Designing a minibinder against YedF

The target is the sulfurtransferase-like selenium metabolism protein YedF from Clostridia.

Target sequence: MDIHDLASKLAPFFASKEEIAGTVLFIQGESLGRGDEELGKILMKSFLTTLAGMDEVPEALLFVNSGVKLVVEGSTVLGPLKILEEKGVYLGSCGTCLDYFKLKDKVVAGEVTNMGNILNYLTKSLKVISL

Starting binder sequence: GYEELKELEEKMLKKSEKIIKVMIDMIIAVRKAGSLKEKKKAIIKYGGILRRFMYQFGPLLEEYIEAAEEVEKEEKKQ

Structure prediction before any mutation:
């Protein structure tokens, strides 16, 4: 039995990558919304704290641009993010973005990923909410 | 290379530990529940967590298989 035969027999045991039934959150910035930066940071903390307390959680949170700052040392939202991760929510942060900000070695929630994996989540999910 | 395989093995190990913990937590919660209604709620809650972790495990295994095939190809060239 070769590796391809093994993979095809294991695939039904693991969820299919063809479609993601749940919601994916695409977080493009440190601040929620447009306008006041400081208020936006307060709103993002409120959003993530509320989300982490809900029974129904998204499939994944994907962080790009300044949104990657939310998953690093010193972030005020690490508590909620770790709760979400414990509930099985995938936390994936753009490696290119982390490199740009020189934060790759400071990630403490989720993992570093690439645009390919981010696109897989975005294009295969039934619902994407962009923040 | 072999360094990539080690990194993927570590990721798979960590994810497996989370999966096992969730399975244990689910059964503990089911056994503690005082009614069939509460047992069902526990299964739905922890089953959702388990499904999301399992979905994350599949791609790691696929990456590992691909990386292993690439290492095999390079060893045959040398």
């Amino acid at each position: 039995m070769d590796i391809h035969d093994l993979a095809s027999k294991l695939a039904p045991f693991f969820a299919s990558k063809e479609e993601i039934a749940g919601t994916v959150l695409f977080i493009q910035g440190e601040s929620l919304g447009r306008g006041d930066e400081e208020l936006g940071k307060i709103l993002m903390k409120s959003f993530l704290t509320t989300l982490a307390g809900m029974d129904e959680v998204p499939e994944a949170l994907l962080f790009v641009n300044s949104g990657v700052k939310l998953v690093v040392e010193g972030s005020t939202v690490l508590g909620p993010l770790k709760i979400l991760e414990e509930k099985g929510v995938y936390l994936g942060s753009c490696g290119t973005c982390l490199d740009y900000f020189k934060l790759k070695d400071k990630v403490v929630a989720g993992e570093v990923t690439n645009m390919g994996n981010i696109l897989n989540y975005l294009t295969k999910s039934l619902k994407v909410i962009s923040l | 290379g072999y360094e990539e395989l080690k990194e993927l093995e570590e990721k798979m190990l960590k994810k497996s530990e989370k999966i096992i913990k969730v399975m244990i937590d689910m059964i503990i919660a089911v056994r503690k529940a005082g009614s069939l209604k509460e047992k069902k709620k526990a299964i739905i809650k922890y089953g959702g967590i388990l499904r999301r972790f399992m979905y994350q495990f599949g791609p790691l295994l696929e990456e590992y298989i691909e990386a292993a095939e690439e290492v095999e190809k390079e060893e045959k060239k040398q």

Every structure and outcome described here is a computational prediction, and none has been measured.

The starting design is the running best. What happens when it takes the swap F53Y, in its second helix?

Prediction: The candidate ranks about the same and is set aside. Both rings lie against target G88, and tyrosine's hydroxyl adds a hydrogen bond to the backbone of target E85. That bond brings no evident gain by itself.

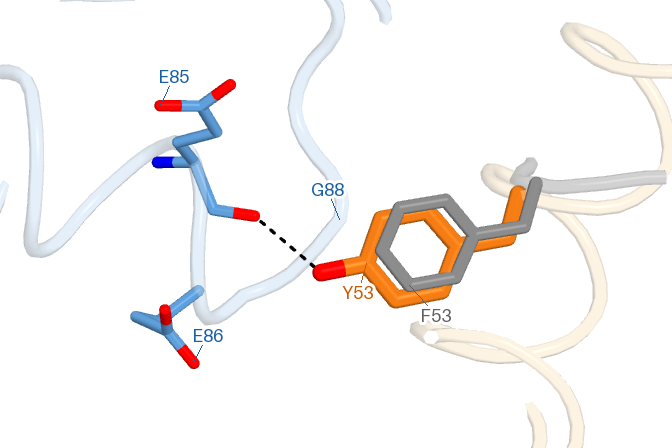
F53Y with target E85, E86 and G88; close-ups show the old side chain in gray, the new in orange and target residues in blue. Only one of the repeated predictions is pictured each time, with dashes for its possible hydrogen bonds; the text follows the consensus of the predictions, so the two can differ.

How does a candidate with R52Y, F53K and E62D compare?

Prediction: It ranks far worse, and the model cannot place it reliably. Binder R52 had rested against target E59 and G88 and hydrogen-bonded to the backbone of K87, while binder F53 also covered G88. Trading arginine's flexible reach for a ring, and the neighboring ring for a charge, may disrupt this patch. Binder E62 had no stable contact to lose.

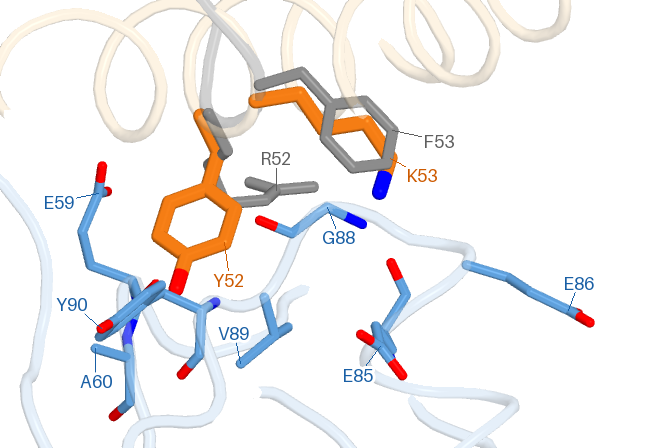
R52Y and F53K laid onto the earlier design's pose, with target E59, E85 and G88.

What does E62N do alone?

Prediction: The candidate comes out level, so the running best stands. Neither side chain holds a steady contact with the target, suggesting that this charge matters little. Elsewhere, binder Y55 loses touch with target A15 at no apparent cost.

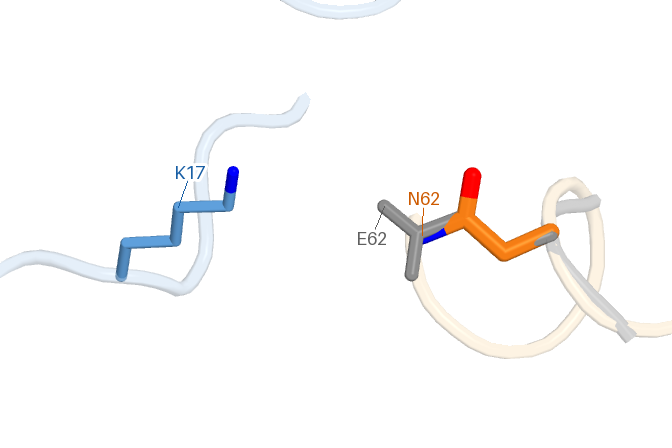
E62N with target K17.

What follows from R51G, F57H and E69Y together?

Prediction: This candidate is predicted to bind worse. Glycine removes binder R51's salt bridge to target E59, and the more polar histidine fails to keep binder F57's contact with target F14. Binder Y69 leans on target H4 where glutamate made a hydrogen bond, and binder Y55 leaves target A15. Any of these losses could contribute.

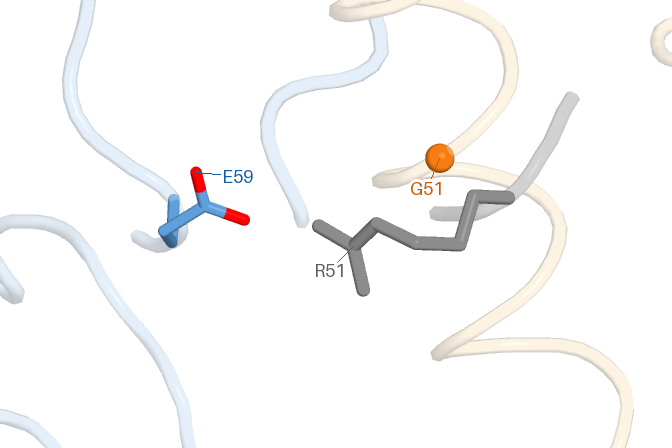
R51G with target E59.

How does the design respond to R52K?

Prediction: Its rank is essentially unchanged, and the swap is not kept. Lysine still lies along target E59 and G88 but loses the bond to the backbone of target K87. Binder K11 gains a hydrogen bond to the backbone of target V112. A long, positive side chain seems sufficient at position 52.

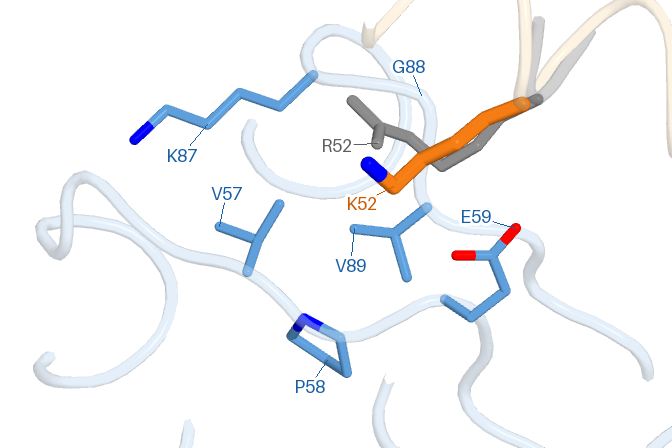
R52K with target E59, K87 and G88.

Where do F53L, Q56L, F57L and E69R leave the design?

Prediction: It falls far behind in the prediction, with no dependable binding geometry. Binder Q56 had hydrogen-bonded to the backbone of target G88 and rested on target Y90; a leucine side chain cannot make that bond. The candidate also gives up the rings facing target G88 and F14 and reverses the charge facing target H4, so no single cause can be assigned.

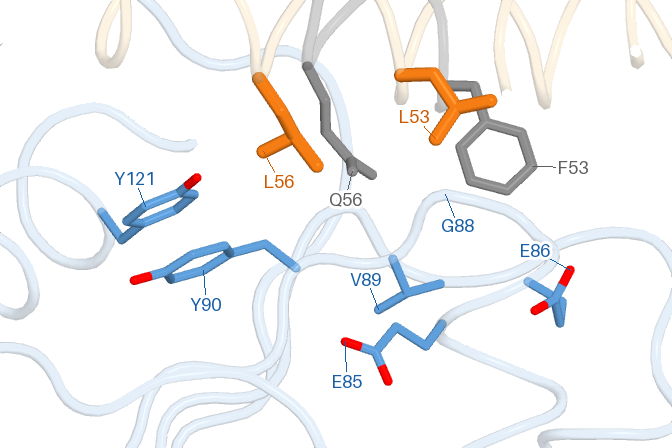
Q56L and F53L with target E85, G88 and Y90.

What is the effect of R51Q, R52A, Y55Q and L61E?

Prediction: By the model, this candidate is far less likely to bind, and its placement is uncertain. Both arginines beside target E59 are gone, as is the ring of binder Y55, which touched target A15, I20 and Y121. Binder L61 only grazed target L10 and F14, but a charge may be unwelcome near those hydrophobic residues.

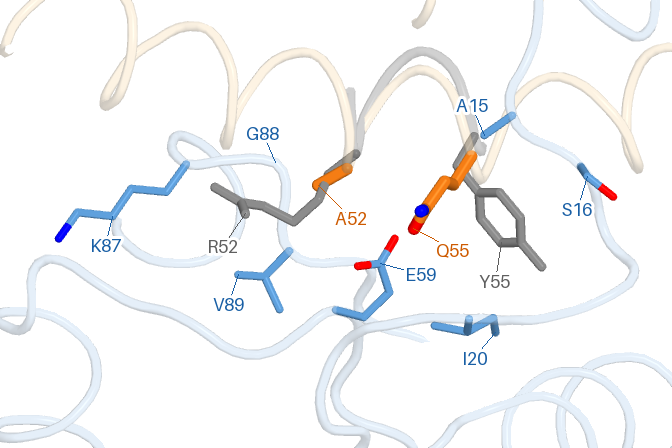
R52A and Y55Q laid onto the earlier design's pose, with target A15, I20, E59 and G88.

How do R51H, F53L, Q56M and E69Q fare?

Prediction: They rank far worse, yielding no trustworthy complex. Methionine is roughly as long as glutamine but cannot donate its hydrogen bond to target G88. Histidine is a poor substitute for arginine in the salt bridge to target E59. The smaller side chain at binder position 53 and the lost charge at 69 may add to the cost.

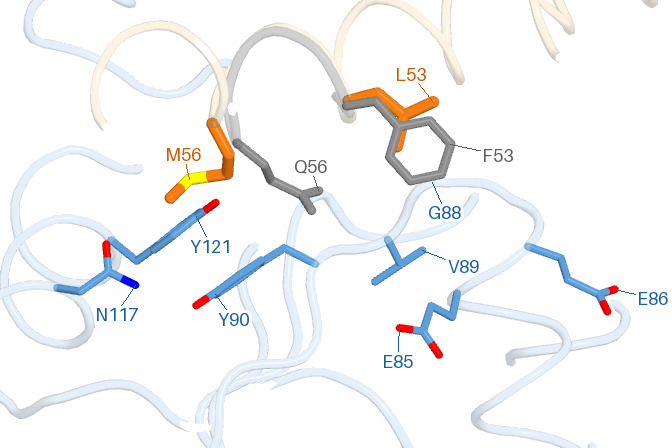
Q56M and F53L with target G88, Y90 and Y121.

What about R51K, R52Y, M54Y and F57Y?

Prediction: The candidate is predicted to bind much worse, and no convincing arrangement emerges. Binder M54 had touched target F13 and F14, and binder F57 also met F14. Tyrosines bring polar hydroxyls to that hydrophobic patch, while R52Y again removes a positive charge beside target E59. Either could explain the result, even though R51K preserves its charge.

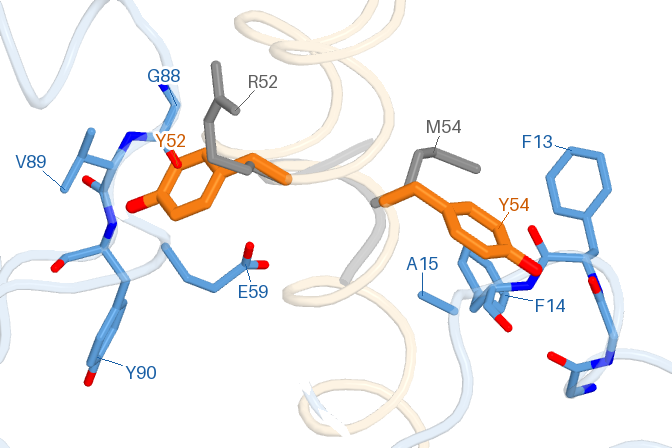
R52Y and M54Y laid onto the earlier design's pose, with target F13, F14 and E59.

What happens with F53Y, P59Q, E62N and E63M?

Prediction: The candidate ranks better and becomes the running best, carrying all four swaps forward. Binder Y53 bonds to the backbone of target E85, while binder N62 stays free. Two previously idle binder positions now reach the target: Q59 brushes N117 and N120, and M63 rests against N117. Binder K11 also bonds to the backbone of target V112.

F53Y and E62N were each neutral alone, which points toward the other swaps or the combination. Replacing proline may also steady the helix by restoring a backbone hydrogen bond donor.

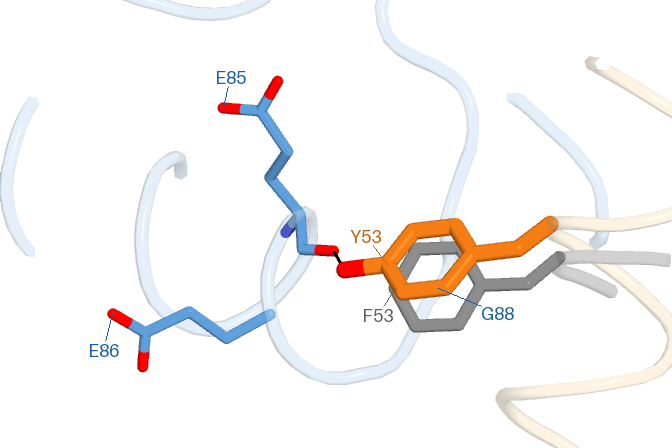
F53Y with target E85, E86 and G88.

What does K18M, in the first helix, do to this running best?

Prediction: It makes no appreciable difference and is not adopted. The salt bridge from binder K18 to target E85 disappears, and methionine finds no lasting contact. The bridge appears dispensable, as ion pairs exposed to water often are.

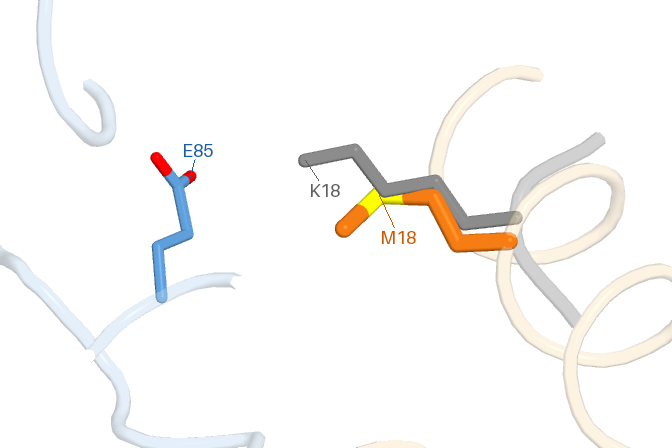
K18M with target E85.

How does the combination K11L, I49V, M54F and N62Y compare?

Prediction: It ties with the running best, which stays. Binder V49 and F54 preserve the contacts with target K87 and F14, respectively. Binder L11 still touches target E111 but loses the backbone bond to V112. Meanwhile, binder Y62 reaches target K17, and binder K15 forms a salt bridge with target E111. Gains and losses may cancel.

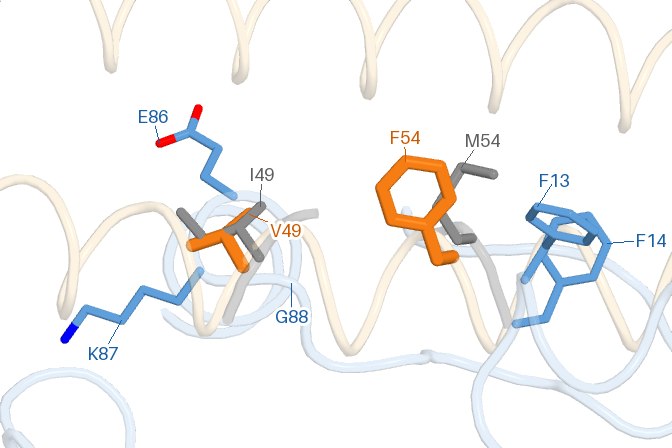
I49V and M54F with target F13, F14 and K87.

What comes of I44A, Q56E and N62H?

Prediction: The candidate ranks far worse and has no reliable position on the target. Binder I44 and N62 lacked stable target contacts, so suspicion falls on Q56E. Glutamate has glutamine's shape but cannot donate a hydrogen bond to the backbone of target G88. Shrinking I44 could also loosen the binder's own fold.

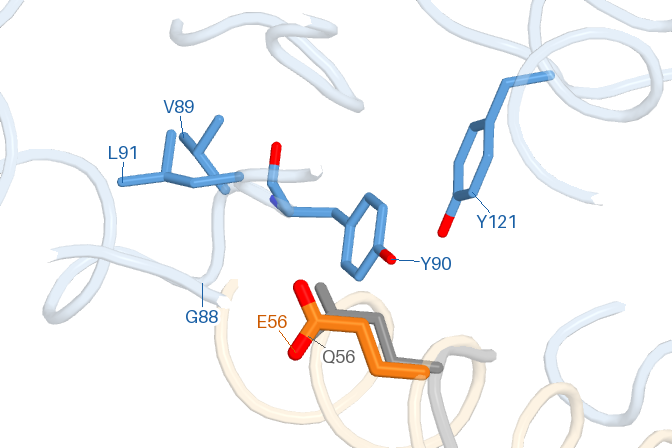
Q56E laid onto the earlier design's pose, with target G88, Y90 and Y121.

How does the model judge Y53H, Q56F and G58F?

Prediction: Binding is expected to be much poorer, and the complex is unresolved. Phenylalanine cannot reproduce binder Q56's bond to target G88, and histidine is shorter than the tyrosine that reached target E85. Binder G58 had no steady target contact, but a large ring there may crowd its surroundings.

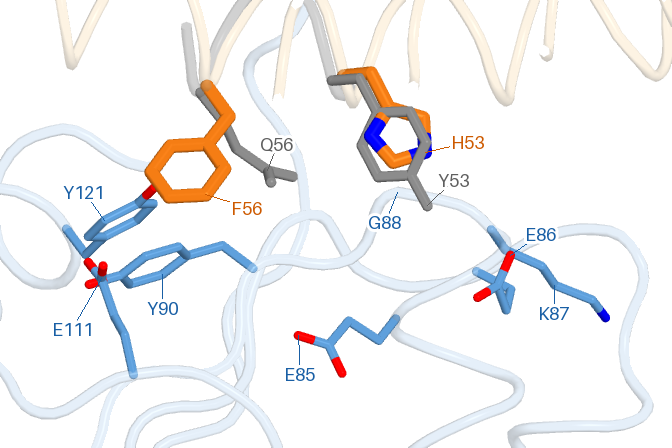
Y53H and Q56F with target E85, G88 and Y90.

Where does a candidate with K11R, Y53H, M54R and Q59M land?

Prediction: It comes out behind. Binder R11 gains a salt bridge to target E111 but loses the backbone bond to V112. Binder H53 keeps target G88 but loses the bond to E85. Binder R54 still touches target F14 and pairs with E19, while binder M59 settles against target N120.

Binder Y55 moves onto target E19, losing its contact with I20 and a hydrogen bond to N120, and binder K18's salt bridge breaks. The new ion pairs apparently fail to compensate for this rearrangement.

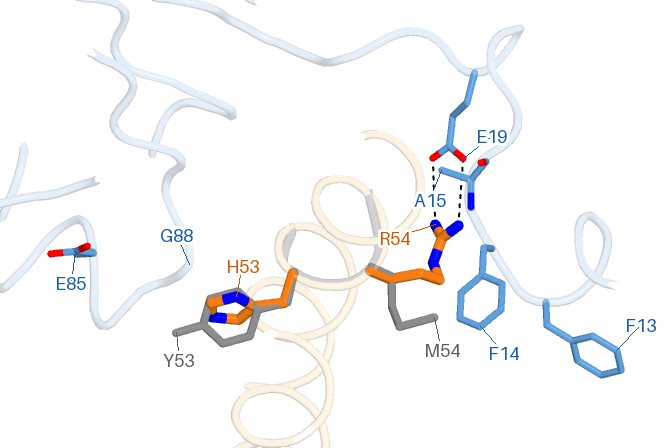
M54R and Y53H with target F14, E19, E85 and G88, the old binder laid onto the new pose.

What does K11Q do alone?

Prediction: The candidate is predicted to bind better and becomes the running best. Glutamine keeps the hydrogen bond to the backbone of target V112 but gives up lysine's contact with target E111, which now forms a salt bridge with binder K15. Removing a competing positive charge may favor that pairing. The leucine candidate also had this bridge but lacked the V112 bond, and the arginine candidate had neither, so having both may be what helps.

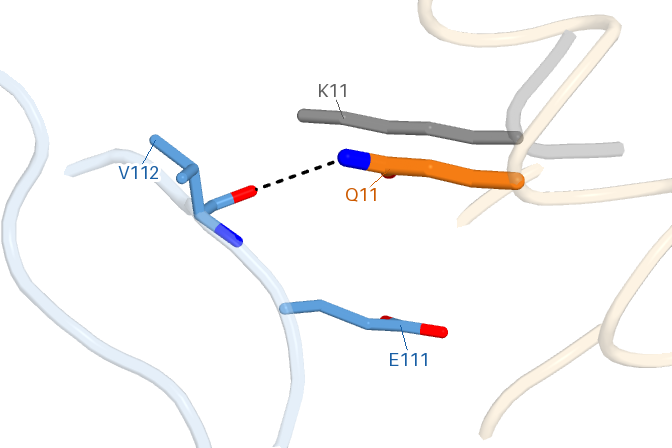
K11Q with target E111 and V112.

What is the result of Y53A, Q56H and M63Q?

Prediction: The design ranks far worse, and the model finds no credible fit. Alanine removes the ring covering target G88 and the bond to target E85. Histidine can donate a hydrogen bond, but perhaps not where binder Q56 met the G88 backbone. M63Q also makes the side chain against target N117 more polar. Their separate effects are unknown.

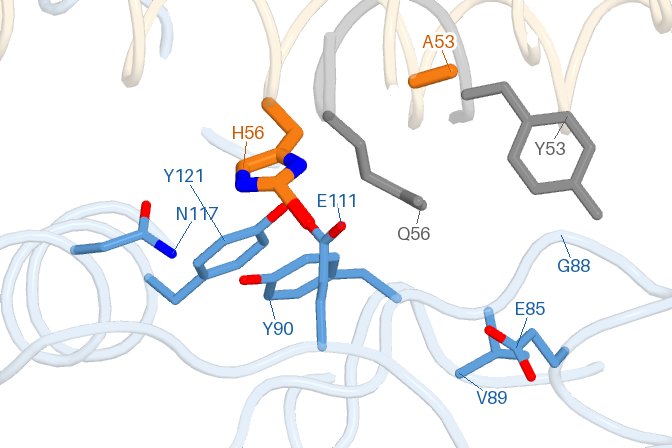
Q56H and Y53A with target E85, G88 and Y90.

How do E7L, K18M and G48E affect the design?

Prediction: The candidate comes out ahead, and all three swaps enter the running best. Binder L7 makes a hydrophobic contact with target V112 where glutamate had no steady partner. Binder M18 rests against target E85 in place of the salt bridge, and binder Q11 now touches target E111. Binder R52 shifts its backbone bonding from target K87 to V57 and P58, while binder L61 leaves target F14.

Binder E48 sits near the like charge of target E59, so its contacts do not explain the gain, though replacing glycine may stabilize the helix. K18M was neutral earlier and L7 is a plausible contributor, but neither E7L nor G48E was tested alone.

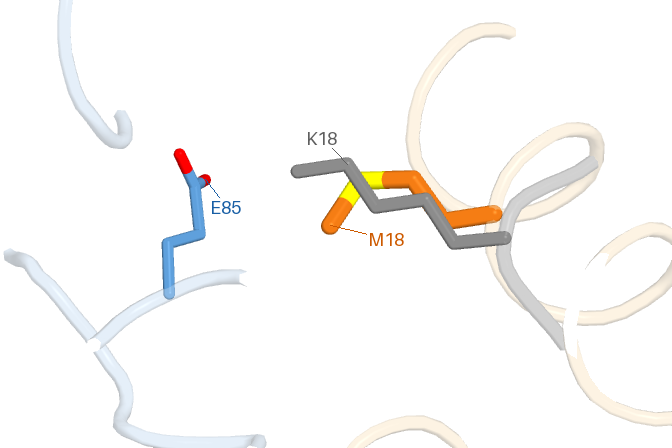
K18M with target E85.

This last candidate is the overall best. It ranks far better than the start and has a confidently predicted interface, carrying E7L, K11Q, K18M, G48E, F53Y, P59Q, E62N and E63M.

Final binder sequence: GYEELKLLEEQMLKKSEMIIKVMIDMIIAVRKAGSLKEKKKAIIKYGEILRRYMYQFGQLLNMYIEAAEEVEKEEKKQ

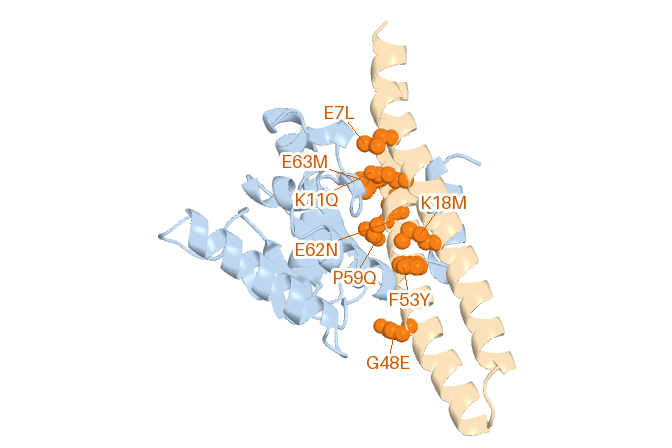
The final complex, with the target pale blue, the binder pale orange and side chains that differ from the start as orange spheres.

The predictions favor a binder whose second helix carries the central contacts. Position 56 appears to need glutamine, donating a hydrogen bond to the backbone of target G88. Positions 51 and 52 suit long, positive side chains beside target E59, and 53 suits phenylalanine or tyrosine over G88. Hydrophobic residues at 54 and 57 meet target F14, while tyrosine at 55 spans target A15, I20, N120 and Y121.

Around this center, the favored design puts glutamine at 59 and methionine at 63 against target N117, and glutamate at 69 against target H4. Its first helix offers leucine at 7 and glutamine at 11 to target V112, and lysine at 15 to target E111. Binder positions 18 and 62 look tolerant.

The predictions argue against replacing binder Q56, removing the positive charge at 52, or putting polar groups at 54 and 57. Every candidate that did so ranked worse, though always alongside other swaps. They also caution against trading the backbone hydrogen bonds at binder positions 11 and 53 for additional salt bridges.